# Designing a minibinder against a bacterial DUF1579 domain-containing protein

Target sequence: MSDNAQGQTDSGMPECMNVEELEQHRWLARFVGDWSFTARMQNPDGSEHVTQGSESVSMLGDIWFVADGQGEMPDGGSAKMRMTVGYDPARGKFVGSWIGTMMLLHWVYEGQLSEDGNSLHLVAEGPDFSGGNSTRMYRDTIEYVSDDFRRLRSAMQAEDGSWQEFNVAEYHRVK

Starting binder, of 71 residues: MFLLFVFLQIQLENAIKKFKEAGDDDDISDEELKSLLFALKLFKQVNPKTADKYSDALDRVEEILRRRARR

Predicted starting complex, target first:
Amino acid sequence: MSDNAQGQTDSGMPECMNVEELEQHRWLARFVGDWSFTARMQNPDGSEHVTQGSESVSMLGDIWFVADGQGEMPDGGSAKMRMTVGYDPARGKFVGSWIGTMMLLHWVYEGQLSEDGNSLHLVAEGPDFSGGNSTRMYRDTIEYVSDDFRRLRSAMQAEDGSWQEFNVAEYHRVK
Amino acid sequence: MFLLFVFLQIQLENAIKKFKEAGDDDDISDEELKSLLFALKLFKQVNPKTADKYSDALDRVEEILRRRARR
């Protein structure tokens, strides 16, 4: 049985100042360790493009997921990136960020676990790369499969509100 | 967002390849050229370290559109 404190603790202190490791933080901690990943995408001409990389996951203070990764770019270069994820109990949402060496964009995530608890959907607003002056919603989904295997599913939101997956990476723990 | 970047760069690279294989003849529609121009400009803004890689394609697309506007 757990108390569901929202906004402030029984002592009157703001909830953000009462640091406590929650189930959401423990869910994130399942990924601590080193990983290799592979993503396969079909080019418009039907050929396959394969992207490979690695990621090291750690927890800052047992409450912040931090993933430092690197991956192959299509042009043959290498990129480095960092994802952070935490949980804001006052808002009932996961929160986070993503930055990488190949873009000057600062991506800000908000997220929720799926109903079955196996996937974390992280949504961020960014430029509409297809045109116009508007922004668009993008989603990275961390899908837990086993302690040694996970997927990252990437999607963008269509005009009708549906999510259109365009890439999937498979992550294997490095033993 | 890494997978988004990979996806976007592959789409741009393939569009540039198609453009180079077609050349600057009249078989390439204004709509296709304007879509490519938009993608080149946007990608240049968000990925400045590779901007020089796309500058020749950008210049050619702009020149073709200018020439067609004078017809």
């Amino acid at each position: 049985m757990s108390d569901n404190a929202q906004g402030q603790t029984d002592s009157g202190m703001p909830e953000c100042m009462n640091v406590e490791e929650l189930e959401q933080h423990r869910w994130l901690a399942r990924f601590v360790g080193d990983w290799s990943f592979t993503a396969r995408m079909q080019n418009p001409d039907g050929s396959e493009h394969v992207t490979q990389g690695s990621e090291s996951v750690s927890m800052l203070g047992d409450i912040w997921f931090v993933a430092d990764g690197q991956g192959e770019m299509p042009d043959g270069g290498s990129a480095k990136m960092r994802m952070t994820v935490g949980y804001d109990p006052a808002r009932g949402k996961f929160v986070g960020s993503w930055i990488g060496t190949m873009m000057l964009l600062h991506w800000v995530y908000e997220g929720q676990l799926s109903e079955d608890g196996n996937s974390l959907h992280l949504v961020a607003e960014g430029p509409d790369f297809s045109g116009g002056n508007s922004t668009r919603m993008y989603r990275d989904t961390i899908e837990y499969v086993s302690d040694d295997f996970r997927r990252l599913r990437s999607a963008m939101q269509a005009e009708d509100g549906s999510w259109q997956e365009f890439n999937v990476a498979e992550y294997h723990r490095v033993k | 967002m890494f997978l988004l970047f990979v996806f976007l760069q592959i789409q741009l690279e393939n569009a540039i390849k198609k453009f180079k294989e077609a050349g600057d003849d009249d078989d390439i529609s204004d709509e296709e050229l304007k879509s490519l121009l938009f993608a080149l400009k946007l990608f240049k803004q968000v990925n400045p370290k590779t901007a020089d890689k796309y500058s020749d394609a950008l210049d050619r697309v702009e020149e073709i559109l200018r020439r067609r506007a004078r017809r």

Every structure and every effect on binding described here is computed, and none is measured.

## The binder's first helix and N-terminus

Is the effect of p.Leu3Phe with p.Ser35Arg on affinity positive, negative or null?

Prediction: Positive. In helix 1, Phe3 gives up Leu3's contacts with target Ser154 and Val168 but reaches Phe37, Ala39, Met41 and Tyr171. The ring probably fills this hydrophobic patch on the strands better. Position 35, in helix 2, makes no lasting contact as either residue, so Phe3 is the likelier cause. This mutant becomes the parent sequence, the best design so far and the base for further mutations.

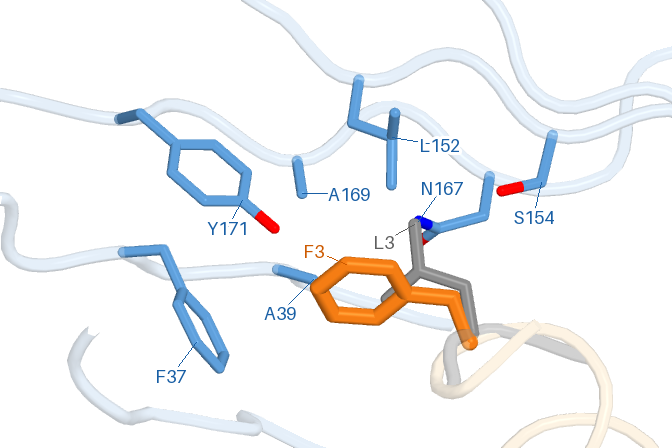
The p.Leu3Phe site, with the old side chain in gray, the new one in orange, and target residues including Phe37, Ala39 and Tyr171 in blue. Only one of the repeated predictions is pictured each time, with dashes for its possible hydrogen bonds; only those that persist from model to model count as bonds in the text.

Will the target be bound less tightly after p.Met1Glu and p.Phe2Ala?

Prediction: Yes, far less tightly. Glu1 loses Met1's packing against target Tyr109 and Tyr138 and its backbone hydrogen bond to Asp140, whose negative charge it now approaches with its own. Ala2 keeps only Trp98 from a pocket that includes target Phe37, Met81 and Met102. Repulsion and an emptied pocket could both contribute. The parent sequence stays.

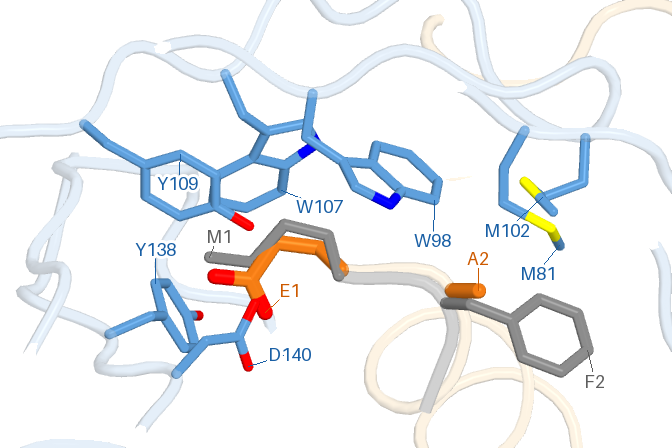
The p.Met1Glu and p.Phe2Ala sites, with target Met81, Trp98, Trp107 and Asp140.

How does a mutant with p.Leu8Phe and p.Ala39Arg compare with the parent sequence?

Prediction: It probably outperforms it. Phe8 keeps Leu8's contact with target Phe129 and adds Ser130 and Met156. In helix 2, Ala39 only grazes Phe129, whereas Arg39 hydrogen-bonds to its backbone and lies against Ser130 and Gly131. Binder Arg35 now bonds to the Ser130 backbone too. Gripping this target loop from both helices may explain the gain, and both mutations are carried forward.

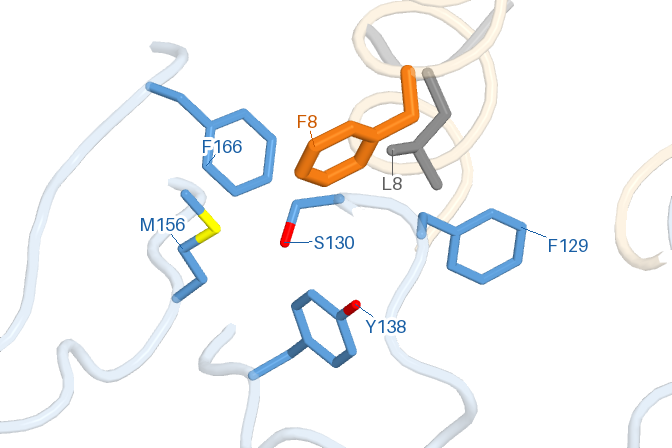
The p.Leu8Phe site, with target Phe129, Ser130 and Met156.

Would the binder hold the target more firmly with p.Ile10Leu and p.Gln45Val?

Prediction: No, less firmly. Leu10 meets the same target residues as Ile10 (Met41, His49 and Pro74), and position 45 in helix 2 only brushes target Leu104 either way. Binder Arg35 loses its hydrogen bond, but the contacts at the mutated sites do not explain the decline. Neither mutation is kept.

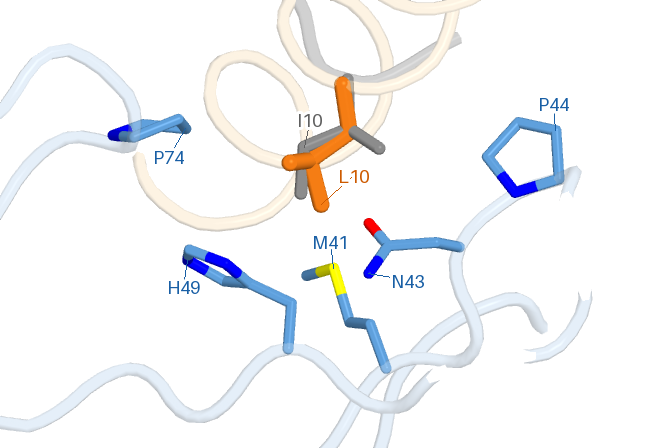
The p.Ile10Leu site, with target Met41, His49 and Pro74.

Is the p.Met1Phe mutant worse at binding than the parent sequence?

Prediction: No, it is about equivalent. Phe1 preserves Met1's backbone hydrogen bond and its packing with target Trp98, Trp107, Tyr109 and Tyr138, and also rests against Ala124 and Asp140. This aromatic pocket seems to accept either large hydrophobic residue. Met1 stays.

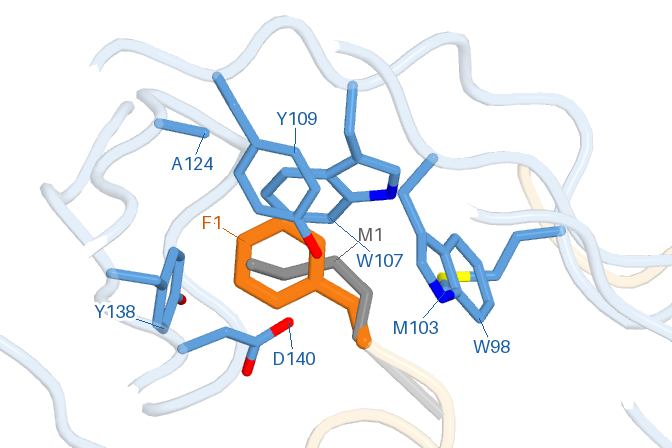
The p.Met1Phe site, with target Trp98, Trp107, Tyr109 and Tyr138.

## Around the target's Phe129 loop

Do p.Phe8Asp and p.Arg35Ile have a positive, negative or null effect on affinity?

Prediction: Strongly negative. Asp8 still touches target Phe129 but loses Ser130 and Met156, and it brings a charge to a largely nonpolar site. Ile35 has no side-chain donor to replace arginine's bond to the Ser130 backbone. Binder Phe43 also slips off Phe129. The hold on the loop appears to loosen from both sides, and the mutant is dropped.

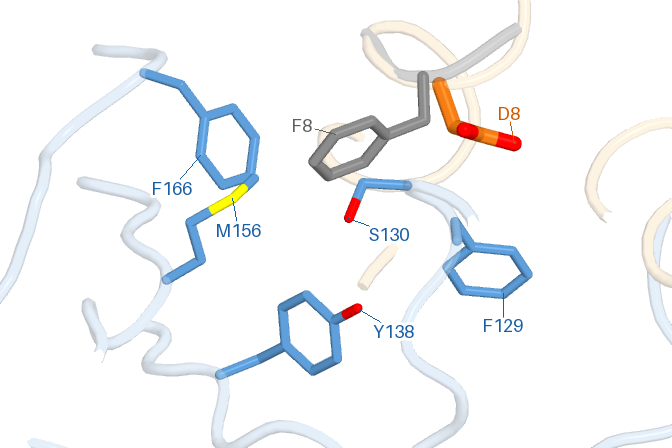
The p.Phe8Asp site, with target Phe129, Ser130 and Met156.

Will binding be less tight after p.Val6Phe, p.Phe8Ile, p.Arg35Gln and p.Val46Phe?

Prediction: Yes, less tight. Phe6 adds target His49, Thr51 and Met73 to valine's contacts, and Gln35 preserves the bond to Ser130. However, Ile8 loses Ser130 and Met156, while Phe46 in helix 2 keeps its backbone bond to target Leu104 but leaves Phe129. Binder Arg39 and Phe43 lose interactions with Phe129 as well. Losses at the loop may outweigh the new packing, though no single mutation can be blamed. None is kept.

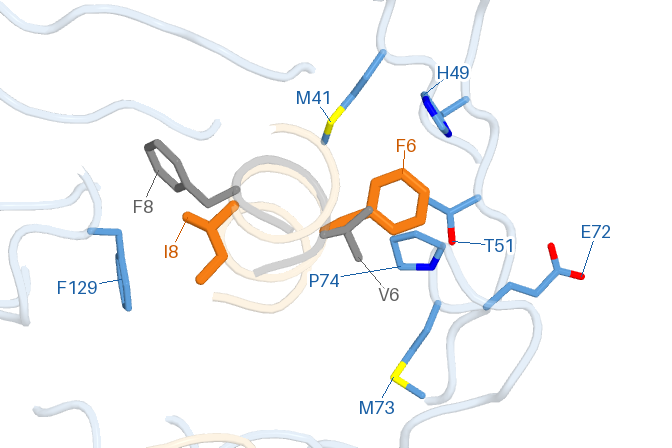
The p.Val6Phe and p.Phe8Ile sites, with target His49, Thr51, Met73 and Phe129.

How does the binder fare with p.Leu4Tyr and p.Val6Ile?

Prediction: It probably underperforms the parent sequence. Tyr4 leaves target Phe129 and extends toward the strands, hydrogen-bonding to Asp140 and the backbones of Arg139 and Ala155. Ile6 touches target Met41 and Pro74, as valine does. Meanwhile, binder Phe2 loses target Phe37 and Phe3 loses Tyr171. The bulkier residues may unsettle these neighbors, and burying a hydroxyl can cost as much as its bonds return. Both mutations are discarded.

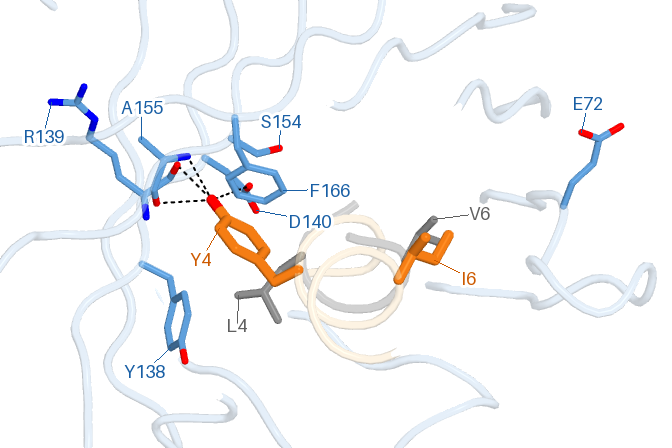
The p.Leu4Tyr and p.Val6Ile sites, with target Arg139, Asp140 and Ala155.

Would p.Arg35Lys and p.Arg39Glu give a firmer hold on the target?

Prediction: No, a weaker one. Both arginines' hydrogen bonds to the target loop disappear, and the replacements hardly reach it. Lysine keeps the positive charge but is shorter and lacks the broad guanidinium group, while glutamate cannot donate to a backbone carbonyl. Reach and donor geometry therefore seem to matter. The arginines remain.

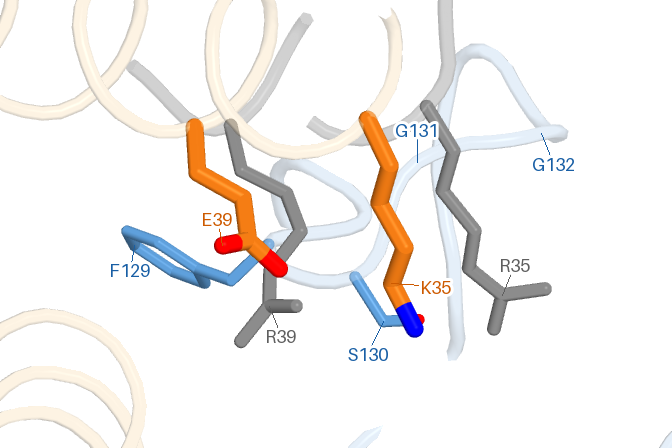
The p.Arg39Glu and p.Arg35Lys sites, with target Phe129, Ser130 and Gly131.

Does the p.Phe38Asn mutant bind worse than the parent sequence?

Prediction: No, it binds better. In helix 2, Phe38 merely rests against target Gly131. Asn38 keeps that contact and hydrogen-bonds to the Gly131 backbone and to Asn133. A small amide plausibly suits this polar, glycine-rich stretch better than a ring. Binder Asn47 also gains a bond to the target's Met102 backbone, while Arg39 loses its bond to Phe129, which thus appears dispensable. This mutation, tested alone, enters the parent sequence.

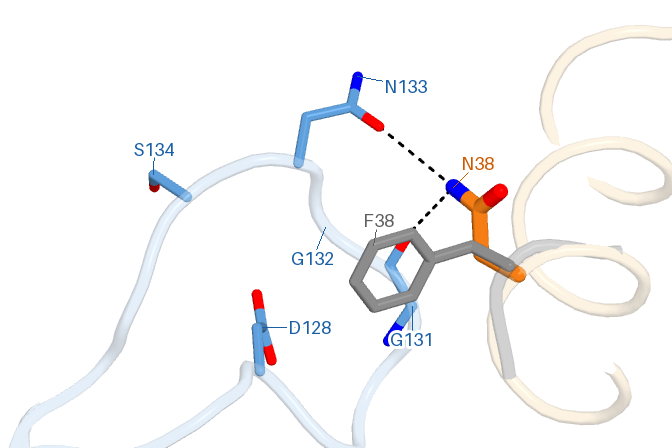
The p.Phe38Asn site, with target Gly131, Gly132 and Asn133.

## The rim near target Pro44

Is the effect of p.Gln11Met with p.Asn14Leu on affinity positive, negative or null?

Prediction: Essentially null. Further along helix 1, Met11 settles against target Pro44, which Gln11 only skims, and Leu14 trades Asn14's contact with Pro44 for Asn43. Extra hydrophobicity seems to offer little at this edge of the interface. The parent sequence is unchanged.

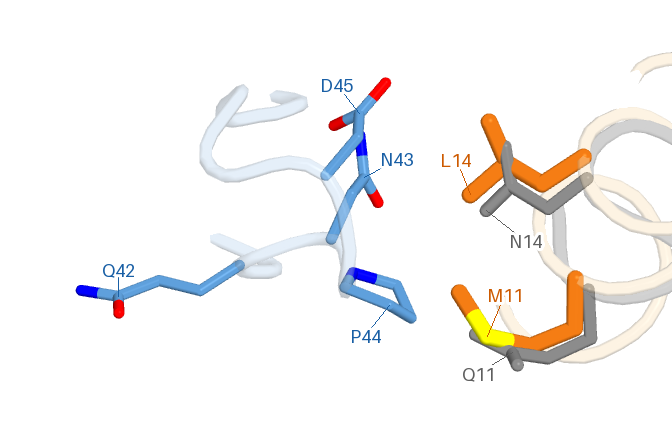
The p.Asn14Leu and p.Gln11Met sites, with target Asn43 and Pro44.

## The pockets around helix 1 and their borders

Will the target be held less tightly after p.Phe2Tyr, p.Gln9Leu, p.Thr50Tyr and p.Ile64Glu?

Prediction: No, more tightly. Tyr2 retains most of phenylalanine's packing and adds hydrogen bonds to target Thr51 and the Glu72 backbone, so its hydroxyl finds partners within the pocket. Leu9 touches target Pro74, as Gln9 does. In helix 3, Tyr50 bonds to target Asp75, which Thr50 scarcely reaches, and position 64 stays clear of the target. The tyrosines are plausible contributors, but their effects are not separated. All four mutations join the parent sequence.

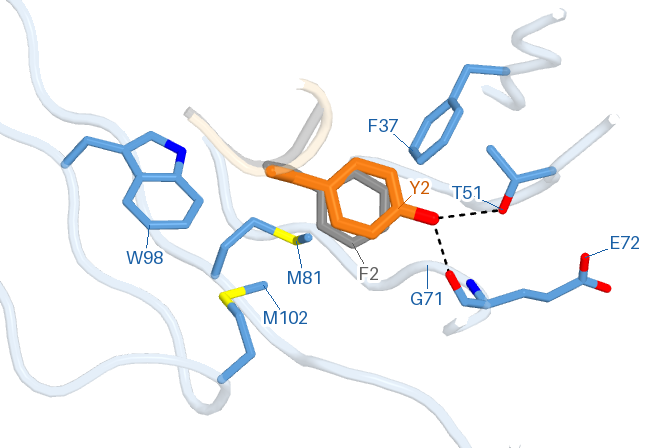
The p.Phe2Tyr site, with target Phe37, Thr51, Glu72 and Trp98.

How does a mutant with p.Phe5Ile, p.Phe7Leu, p.Leu42Tyr and p.Asn47Gln compare with the parent sequence?

Prediction: It probably underperforms it by a wide margin. Ile5 gains target Trp98 but loses Met73 and Phe129, and Leu7 loses Met41. Tyr42 in helix 2 and Gln47 in the following loop preserve their predecessors' contacts. Binder Tyr2 loses its bond to Thr51, and Phe8 comes away from Ser130 and Met156. Removing two rings may leave helix 1 poorly seated. The mutant is set aside.

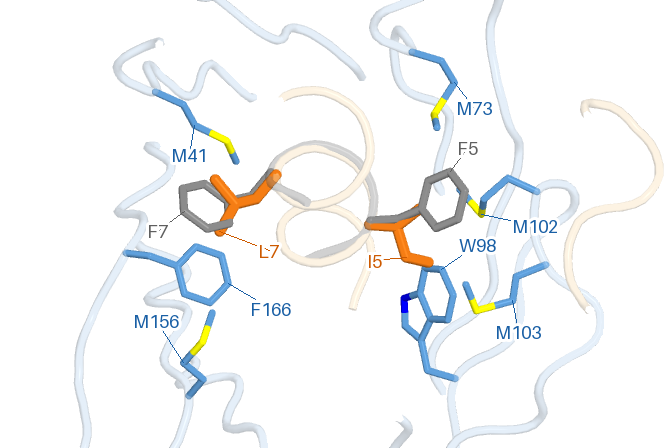
The p.Phe5Ile and p.Phe7Leu sites, with target Met41, Met73 and Trp98.

Would the binder grip more firmly with p.Tyr2Phe, p.Leu4Phe, p.Asn14Ser and p.Pro48Tyr?

Prediction: No, less firmly. Returning to Phe2 removes the hydrogen bonds to target Thr51 and Glu72. Phe4 adds contacts with target Met103 and Trp107, and Ser14 still touches Pro44. In helix 3, Tyr48 gives up proline's packing on target Leu104. The result fits a useful hydroxyl at position 2 without isolating it. The parent sequence stands.

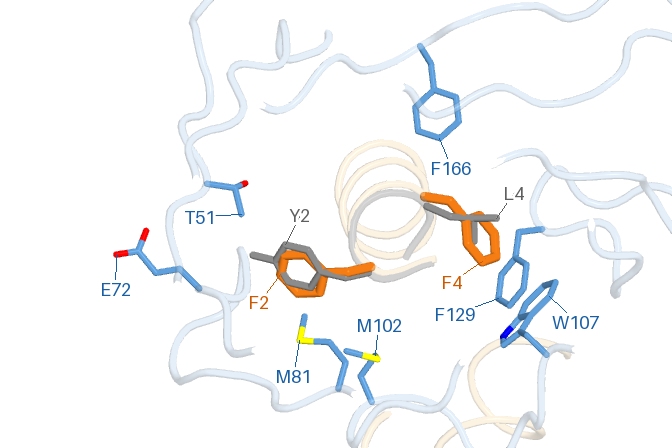
The p.Tyr2Phe and p.Leu4Phe sites, with target Thr51, Glu72 and Trp107.

Is the mutant carrying p.Leu4Met and p.Phe5Asp a worse binder than the parent sequence?

Prediction: Yes, it is worse. Met4 keeps leucine's contacts and adds target Trp107. Asp5 loses target Met73 and Phe129 and places a carboxylate against Met102 and Met103, which probably carries a desolvation cost. Binder Tyr50 and Lys53 also lose their hydrogen bond and salt bridge to target Asp75. Neither mutation is retained.

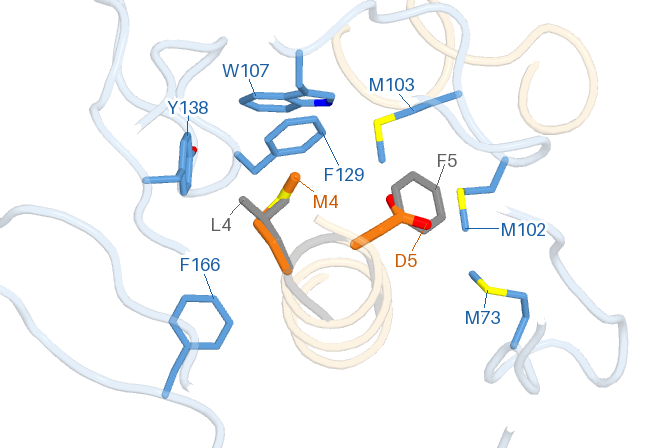
The p.Leu4Met and p.Phe5Asp sites, with target Met73, Met102, Met103 and Phe129.

Is the effect of p.Phe3Ile with p.Phe5Glu on affinity positive, negative or null?

Prediction: Negative. Ile3 keeps target Met41, Asn167 and Ala169 but falls short of the rest of the pocket, including Phe37 and Tyr171. Glu5 gains a hydrogen bond to target Trp107 yet loses Met73 and Phe129, like the other replacements at this position. The new bond apparently cannot offset the lost aromatic packing, and both phenylalanines stay.

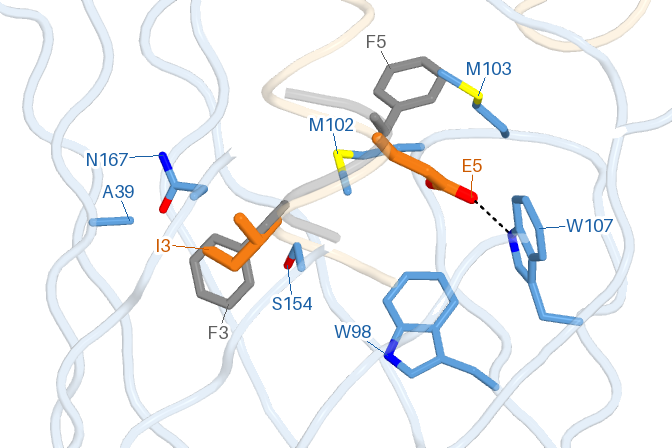
The p.Phe3Ile and p.Phe5Glu sites, with target Ala39, Trp107 and Asn167.

Will the target be bound less tightly after p.Val6Ile and p.Phe8Leu?

Prediction: Yes, less tightly. Ile6 adds a contact with target Thr51, while binder Tyr2 loses its bond to that residue, perhaps through crowding. Leu8 keeps only target Phe129, losing Ser130 and Met156 as aspartate and isoleucine do at this position. Binder Leu4 and Phe5 also part from Phe129. Either mutation could be responsible, and neither is kept.

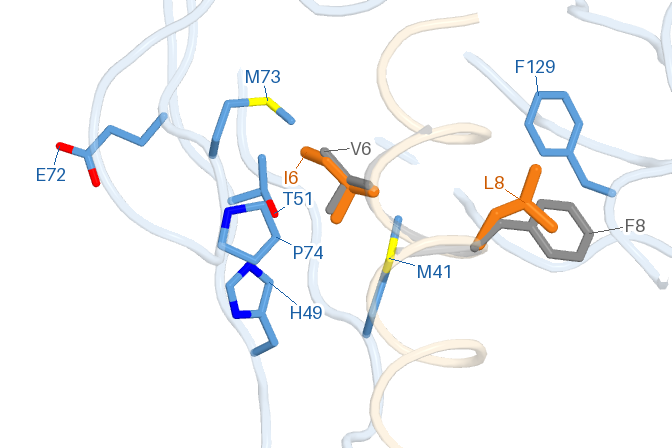
The p.Val6Ile and p.Phe8Leu sites, with target Thr51, Pro74 and Phe129.

## What this target wants from a binder

The best design is the parent sequence that emerges from the mutant introducing Tyr2, Leu9, Tyr50 and Glu64, and it also carries Phe3, Phe8, Arg35, Asn38 and Arg39. It is predicted to bind far better than the starting binder, with a confidently modelled interface.

Final sequence: MYFLFVFFLIQLENAIKKFKEAGDDDDISDEELKRLLNRLKLFKQVNPKYADKYSDALDRVEEELRRRARR

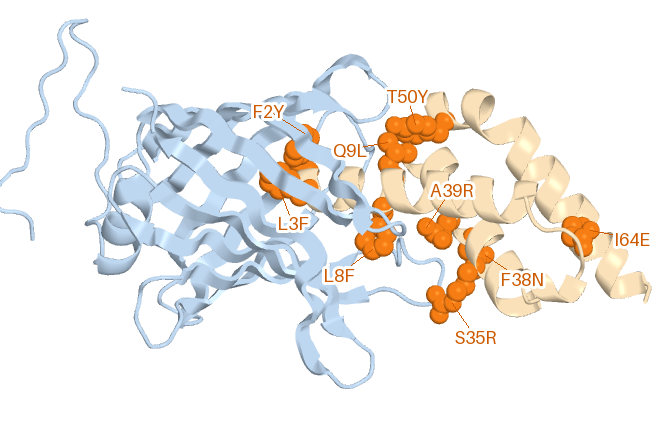
The final complex, with the target in pale blue, the binder in pale orange and the side chains that differ from the start as orange spheres.

The predictions favor a hydrophobic, ring-rich start to the binder. Position 1 takes methionine or phenylalanine in the pocket around target Trp98 and Trp107. Tyr2 combines packing with hydrogen bonds to target Thr51 and Glu72, and Phe3 fills the patch around target Phe37 and Tyr171. Binder Phe5, Phe7 and Phe8 cover the target's methionines and phenylalanines, with modest Leu4 and Val6 between them.

At the target loop from Phe129 to Asn133, the predictions favor hydrogen-bond donors on helix 2: Arg35, Arg39 and especially Asn38, the only gain traced to a single mutation. Binder Tyr50 and Lys53 supply polar partners for target Asp75.

Most other preferences rest on combined mutations. With that caution, the predictions argue against acidic residues at binder positions 1, 5, 8 and 39, smaller side chains in place of the helix 1 rings, and extra bulk at positions 4 and 6. Added contacts alone are a poor guide, since several mutants gain them at one site while losing their hold at another.